Side-chain substitutions in a minibinder against a Shewanella DUF2787 protein

This site on a DUF2787 domain-containing protein from Shewanella mixes aliphatic and aromatic side chains with acidic groups and glycine-rich loops. The chemical problem is to cover the greasy surface closely while giving hydrogen-bond partners to polar groups that lose their water.

Target sequence: MTIVPYPHLTLPASFYQLLGSYLNQRVEDIKDSETDMITLHFRDPDYSAEDGGFHPVEIGLERQGNDWQLCYLTDFAWSGGPFPELEKEIDFCFSDDRLYHCFIGSCHLTQANELLQTYLQNFISYVQNEVFKVELKLH

Starting minibinder, 89 residues: GLPRMDFSYFRRIAREAEQVDPDDVELNWERAPRFLLEDGSVAAIAVVVSDGEIYVGIMINDDEPHVYRISEAEALRSLAEVVGESMRR

The two are predicted to dock like this:
């Protein structure tokens, strides 16, 4: 299954290969479901507000004809304080060409290319080292 | 071991950003990611928003911190320097 490259920045080829591999594991289910939306969920079971760990990641993919379009990559972090909650920390929104980061707010995604590239290189490495339990959801 | 960071990052901040009184900005040093520098010293780096302004704090070997007001563009670069470490904390 093919993922359409994001048109405004060059993302690592290994990132697209990684996403494609997850879709290919479920290719018949995806074809049979006729779904237009898939999410990939990367979760470190040991991540906690107290001990830290690898931040959970959600990647959204939307059907575009016979191909799939990258919509977003969002990471989450436990908030501080006495009642921690998982909150959006970073959102790379490819659909809207926007970055959200909790410390700086929003800006155009092309201004955040260095952050995006560094994030993706680290994320790919963590996936390759199997730090996450991964779930694919059909919507 | 600690991830490494080049002295060039610190030279850029010192050259380009306005230093402020560290007592004027509250930073969380306990959770700040730490990096090993080329000379063996250890730097803690923290980014925070306070009163609509963005600051980076740099503390070498737990000495007195240096705090700088930074632009959004430098905030993006500074966050890129630390993001790999912050993603696993």
């Amino acid at each position: 299954m093919t993922i359409v490259p994001y048109p405004h920045l060059t993302l690592p080829a290994s990132f697209y290969q990684l996403l494609g591999s997850y879709l290919n594991q479920r290719v018949e289910d995806i074809k049979d479901s006729e779904t237009d939306m898939i999410t990939l969920h990367f979760r470190d079971p040991d991540y906690s507000a107290e001990d830290g760990g690898f931040h959970p990641v959600e990647i959204g993919l939307e059907r575009q004809g016979n191909d799939w379009q990258l919509c977003y990559l969002t990471d989450f972090a436990w908030s501080g304080g006495p009642f921690p909650e998982l909150e959006k920390e970073i959102d790379f929104c490819f659909s809207d060409d926007r970055l959200y980061h909790c410390f700086i707010g929003s800006c155009h995604l092309t201004q955040a290319n260095e952050l995006l590239q560094t994030y993706l290189q680290n994320f790919i490495s963590y996936v390759q080292n199997e730090v996450f339990k991964v779930e694919l959801k059909l919507h | 071991g600690l991830p490494r960071m080049d002295f060039s990052y610190f030279r850029r901040i010192a050259r380009e950003a306005e230093q402020v009184d560290p007592d004027d900005v509250e930073l969380n040093w306990e959770r700040a990611p730490r990096f090993l520098l080329e000379d063996g010293s250890v730097a803690a780096i923290a980014v925070v928003v306070s009163d609509g302004e963005i600051y980076v704090g740099i503390m070498i070997n737990d000495d007195e911190p240096h705090v700088y007001r930074i632009s959004e563009a430098e905030a993006l670069r500074s966050l890129a320097e630390v993001v790999g470490e912050s993603m696993r904390r």

Every structure here is predicted, and every binding outcome is inferred from those structures rather than measured.

The starting binder lays its second helix across the target, while its second and third strands meet target F103 and I104. Each trial makes one substitution in the binder and is compared with the working design, the best variant so far.

Trial 1, R88->D, scores far below the starting design. Arginine, at the end of the second helix, lies against target F54, whereas the aspartate variant cannot be placed reliably on the target. A short carboxylate is probably a poor replacement for a long, cationic side chain beside an aromatic ring.

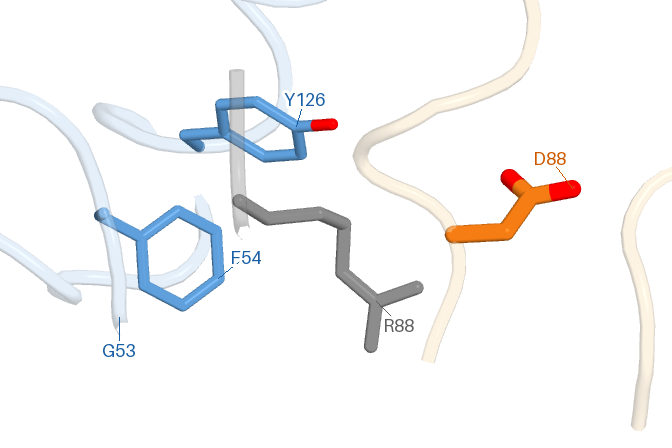
R88->D near target G53, F54 and Y126, with the variant overlaid on the earlier pose, the old side chain gray, the new one orange and target residues blue. In every panel, a dashed line is a polar contact in that particular model; the text follows the consensus of the predictions, so the two can differ.

Trial 2, M87->I, is predicted to be severely damaging. This helical methionine nestles among target Y119, N122, F123 and Y126, and its backbone hydrogen-bonds to that of target H55. With isoleucine, the binding arrangement becomes uncertain. A shorter, beta-branched chain presumably cannot follow methionine's path among the rings.

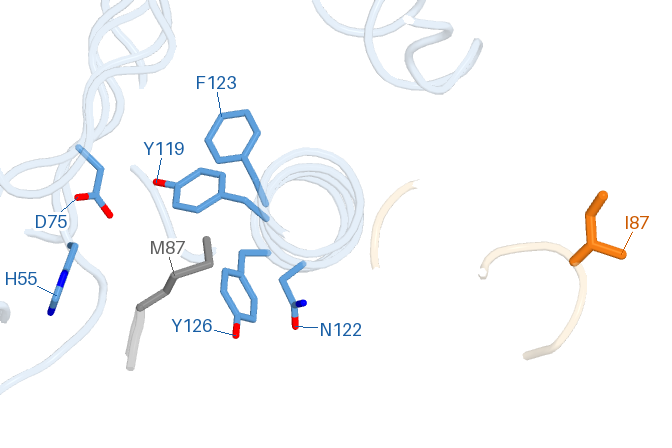
M87->I overlaid on the earlier pose, with target H55, D75, Y119, N122, F123 and Y126.

In trial 3, V83->L comes out far behind in the prediction. Valine, a helical turn before binder M87, fits against target L115, T118 and Y119. Leucine yields no dependable complex despite being hydrophobic too, which suggests that size and shape matter here.

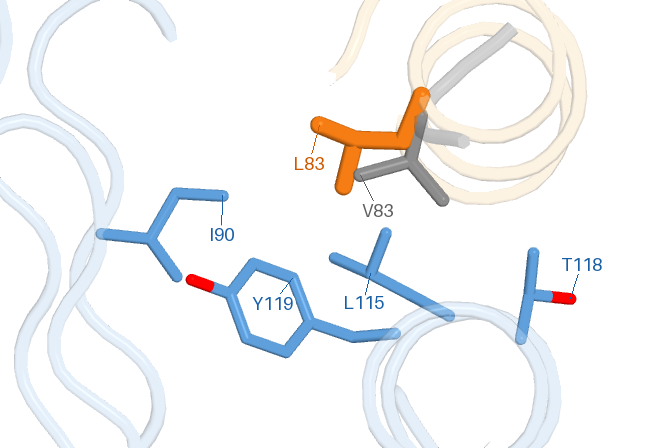
V83->L with target I90, L115, T118 and Y119.

Trial 4, V49->K, gives a better predicted binder and becomes the working design. Valine on the second strand simply rests against target F103. Lysine makes a backbone-to-backbone hydrogen bond with that residue, and both lies against target I104 and hydrogen-bonds to its backbone. The gain plausibly comes from satisfying the target strand's polar groups while keeping nonpolar contact through lysine's methylenes.

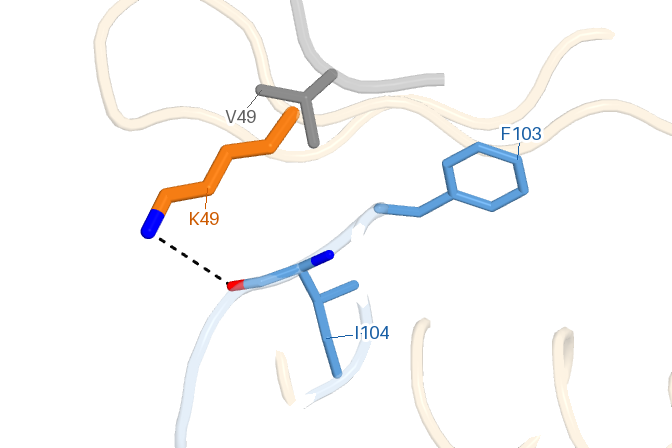
V49->K with target F103 and I104.

Trial 5, R89->P, is expected to make a much weaker binder. The backbone of the terminal arginine hydrogen-bonds to that of target G53, and the proline variant has no well-defined placement. Proline lacks an amide hydrogen and restricts the chain, either of which could disrupt this pairing.

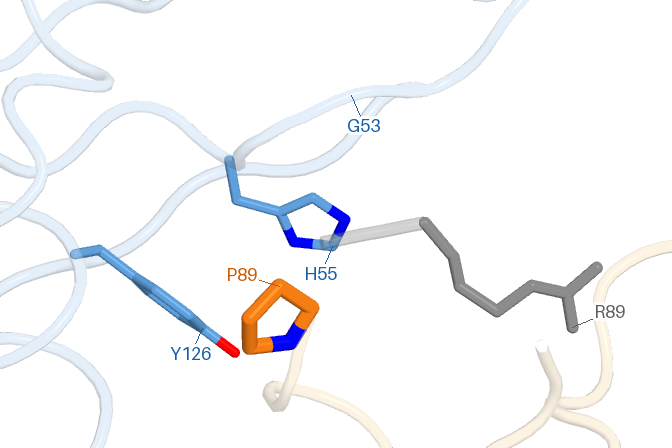
R89->P overlaid on the earlier pose, with target G53, H55 and Y126.

In trial 6, G84->K scores far below the working design. The backbone of this helical glycine hydrogen-bonds to target Y126. Lysine loses that bond and only grazes target N122, so having no side chain may be what lets the helix approach closely.

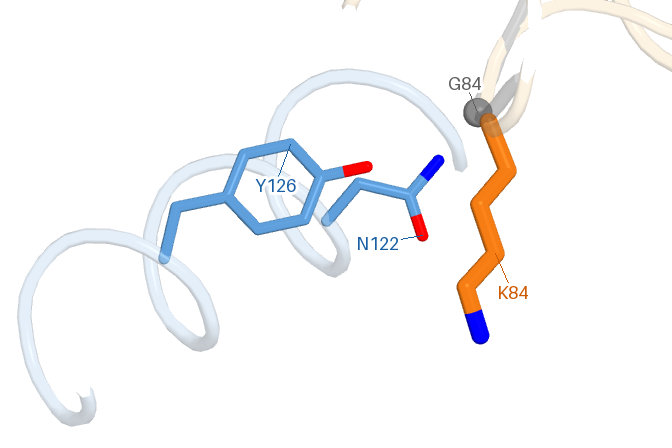
G84->K with target N122 and Y126.

Trial 7, M87->S, produces a far poorer predicted binder. Serine keeps none of methionine's contacts. Binder S86 also loses its hydrogen bond to target H55, and binder R88 leaves target F54, suggesting that methionine anchors the whole helix end. Binder E81 no longer sits near the like-charged target E114, but any relief is evidently insufficient.

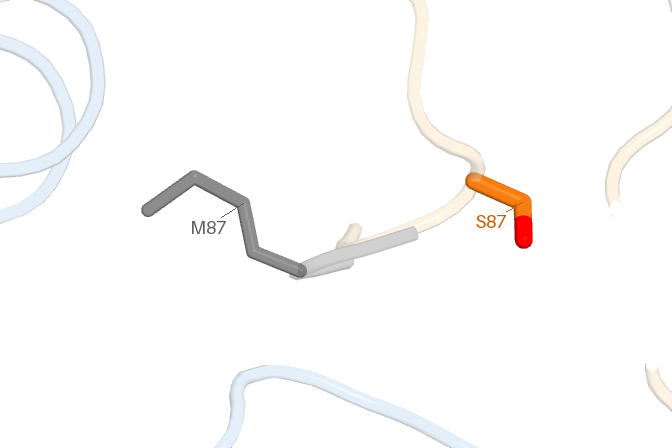
M87->S, with the old binder overlaid on the new pose and no target residue close enough to draw.

In trial 8, K49->Y comes out behind in the prediction. Tyrosine contacts target F103 much as valine did, giving up the hydrogen bonds and the contact with target I104. A larger nonpolar surface apparently does not replace that pairing.

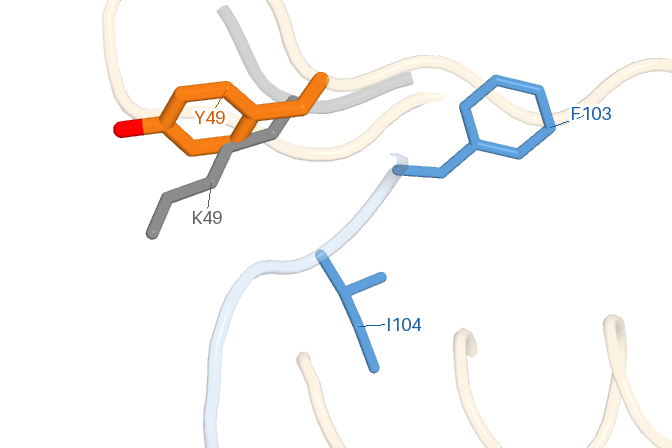
K49->Y with target F103 and I104.

Trial 9, V48->T, is predicted to be advantageous and is carried forward with K49. Both residues only brush target F103 from the second strand, but binder E72 and A75 now settle against target I104. Exchanging a methyl for a hydroxyl may adjust how the binder sits, although the local contacts do not explain the gain.

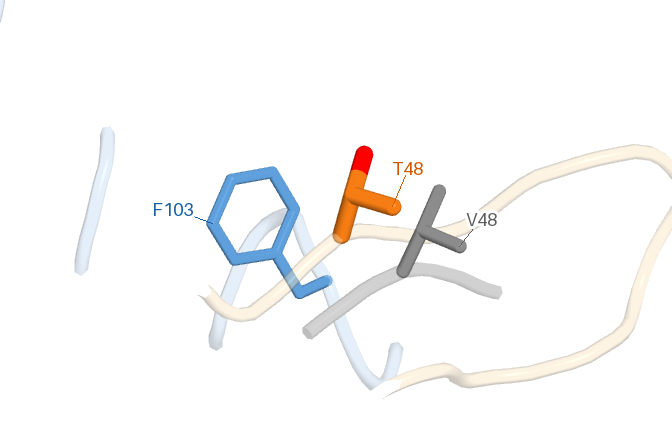
V48->T with target F103.

Trial 10, L76->F, scores far below the new working design. Leucine on the second helix meets target I104, C107, Q111 and A112. Phenylalanine reaches target L99, loses Q111 and keeps the rest. The rigid ring may fit less comfortably, though this modest exchange hardly accounts for so large a drop.

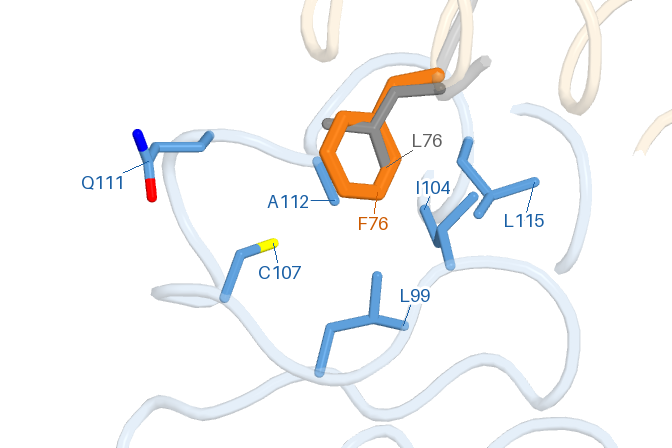
L76->F with target L99, I104, C107, Q111, A112 and L115.

Trial 11 repeats G84->K, now alongside binder T48, and is predicted to be very damaging. Lysine skims target N122 and Y126 without glycine's backbone hydrogen bond, and binder E72 and A75 lift away from target I104. The same result in both backgrounds supports the idea that space here is tight.

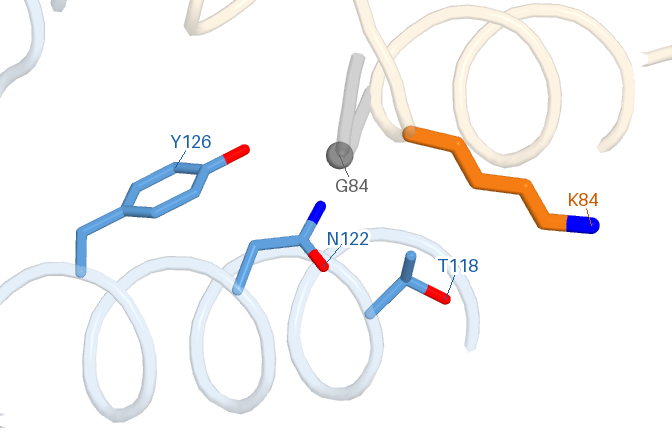
G84->K with target T118, N122 and Y126.

With M87->L, trial 12 is expected to give a much weaker binder. Leucine preserves the backbone bond to target H55 and contact with target Y119 and Y126, but no longer reaches F123. Binder E72 and A75 also lose target I104. Methionine's reach seems to matter beyond its hydrophobicity.

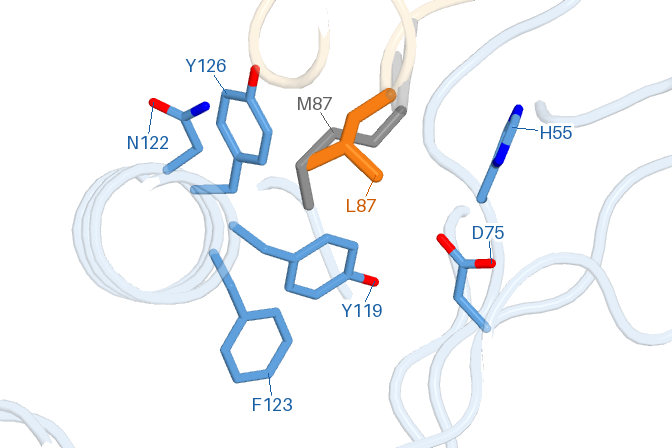
M87->L with target H55, D75, Y119, N122, F123 and Y126.

Trial 13, E85->W, falls far behind in the prediction. This helical glutamate has only glancing contact with target Y126, and tryptophan finds no lasting partner. Among other shifts, binder R31 loses a hydrogen bond to the backbone of target E50. The bulky ring may disturb the pose, but the cause is unclear.

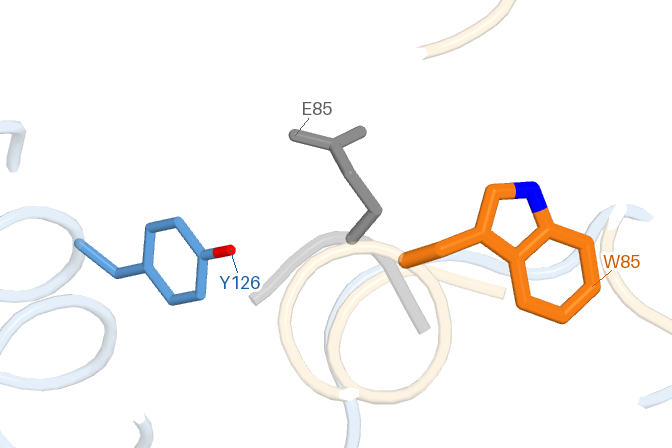
E85->W with target Y126.

In trial 14, T48->R makes a far poorer predicted binder. Arginine loses threonine's light touch on target F103. Binder V47 also leaves that ring while binder L79 picks it up, and binder R31 loses its bonds to the backbone of target A49 and E50. Since valine and threonine both fare better, a compact, beta-branched residue probably helps position this strand.

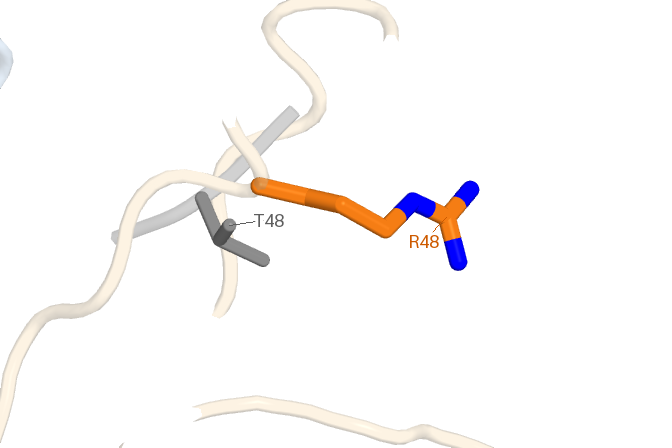
T48->R, with the old binder overlaid on the new pose and no target residue within drawing range.

Trial 15, M87->G, scores far below the working design. The contacts with the target's aromatic cluster and the bond to target H55 disappear, leaving faint contact with target G53 and F54. A new backbone hydrogen bond from binder V83 to target N122 does not compensate. Glycine likely both removes the anchor and loosens the helix.

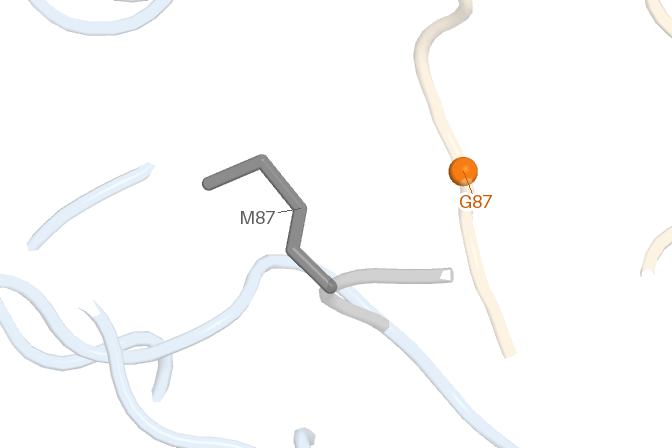
M87->G, with the old binder overlaid on the new pose and no target residue drawn.

Trial 16, L79->F, is predicted to be damaging. The ring keeps this helical leucine's contacts with target H101 and I104 and adds F103 and L115. However, binder A75 loses target I104 and binder L76 loses target A112, so the extra bulk may prop the neighboring turn away.

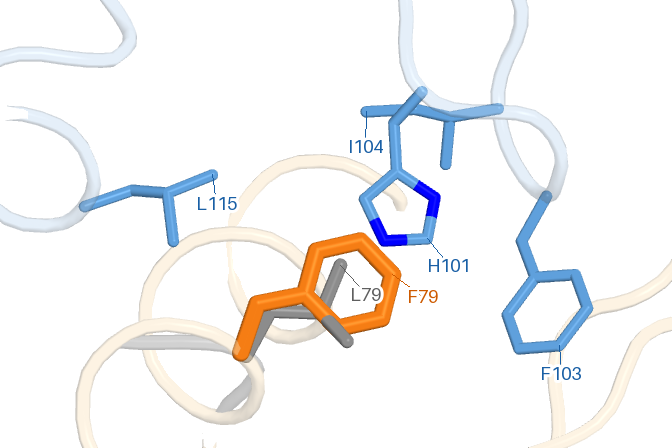
L79->F with target H101, F103, I104 and L115.

In trial 17, I54->Y comes out ahead in the prediction and joins the working design. Either side chain contacts target I104 from the third strand, and the main differences lie in a binder loop. Binder E30 now meets target G80 and hydrogen-bonds to the backbone of target G81. Binder R31 trades its bonds to target A49 and E50 for contact with target F103, which binder V47 releases. Tyrosine may therefore help indirectly, by favoring another seating of the loop.

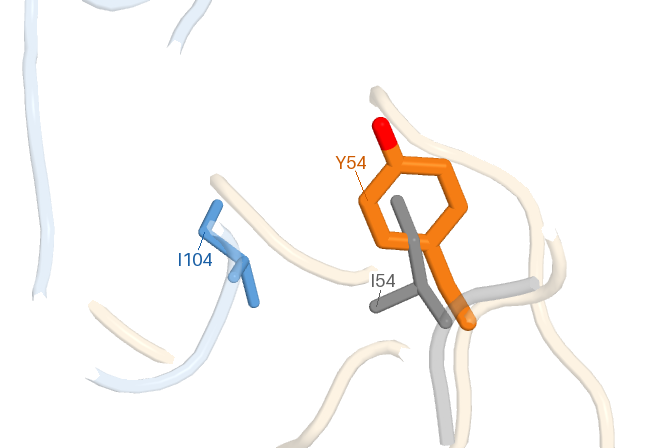
I54->Y with target I104, the old binder overlaid on the new pose.

Trial 18, D62->G, is predicted to be tolerated, scoring about level with the working design, which keeps aspartate. Neither residue at this loop position engages the target consistently, which fits the lack of change.

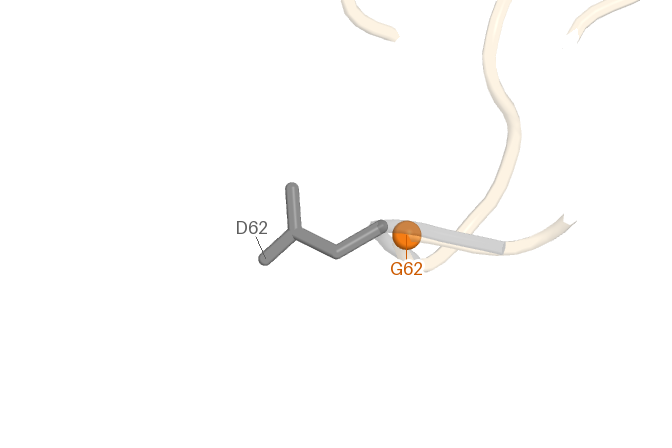
D62->G, with no target residue close enough to draw.

The best design overall is that of trial 17, which combines V48->T, V49->K and I54->Y. Its interface is modelled with confidence, and it is expected to be a much stronger binder than the start.

Final sequence: GLPRMDFSYFRRIAREAEQVDPDDVELNWERAPRFLLEDGSVAAIAVTKSDGEYYVGIMINDDEPHVYRISEAEALRSLAEVVGESMRR

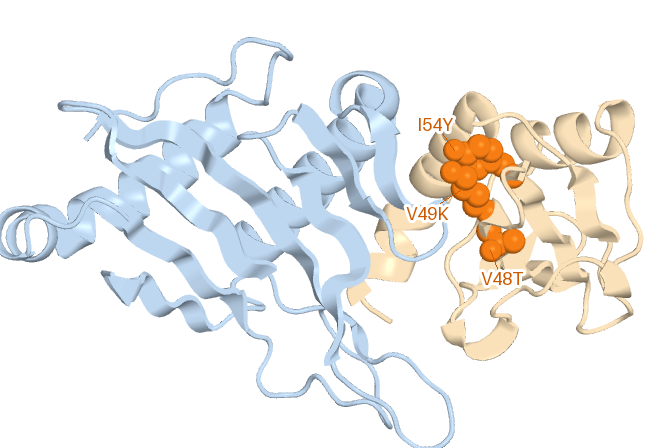
The final complex, with the target pale blue, the binder pale orange and the side chains changed by V48->T, V49->K and I54->Y as orange spheres.

Against this target, the predictions favor a closely fitted helix. They prefer binder M87 reaching among target Y119, F123 and Y126, a small valine at 83, glycine at 84, and leucine over phenylalanine at 76 and 79. At the binder's tail, they favor R88 against target F54 and a backbone free to hydrogen-bond with target G53 and H55. Around target F103 and I104, they favor binder K49 with its backbone pairing, a compact threonine at 48 and tyrosine at 54. The final model also has salt bridges from binder R31 to target E89 and from binder R77 to target E114, though no trial isolates their value.

The changes to avoid, by these predictions, are shortening or branching binder residue 87, adding bulk along the contacting helix, and placing arginine at 48, aspartate at 88 or proline at 89. Larger hydrophobic side chains and extra contacts are no guarantee of a better predicted binder, especially when they displace neighboring contacts or backbone hydrogen bonds.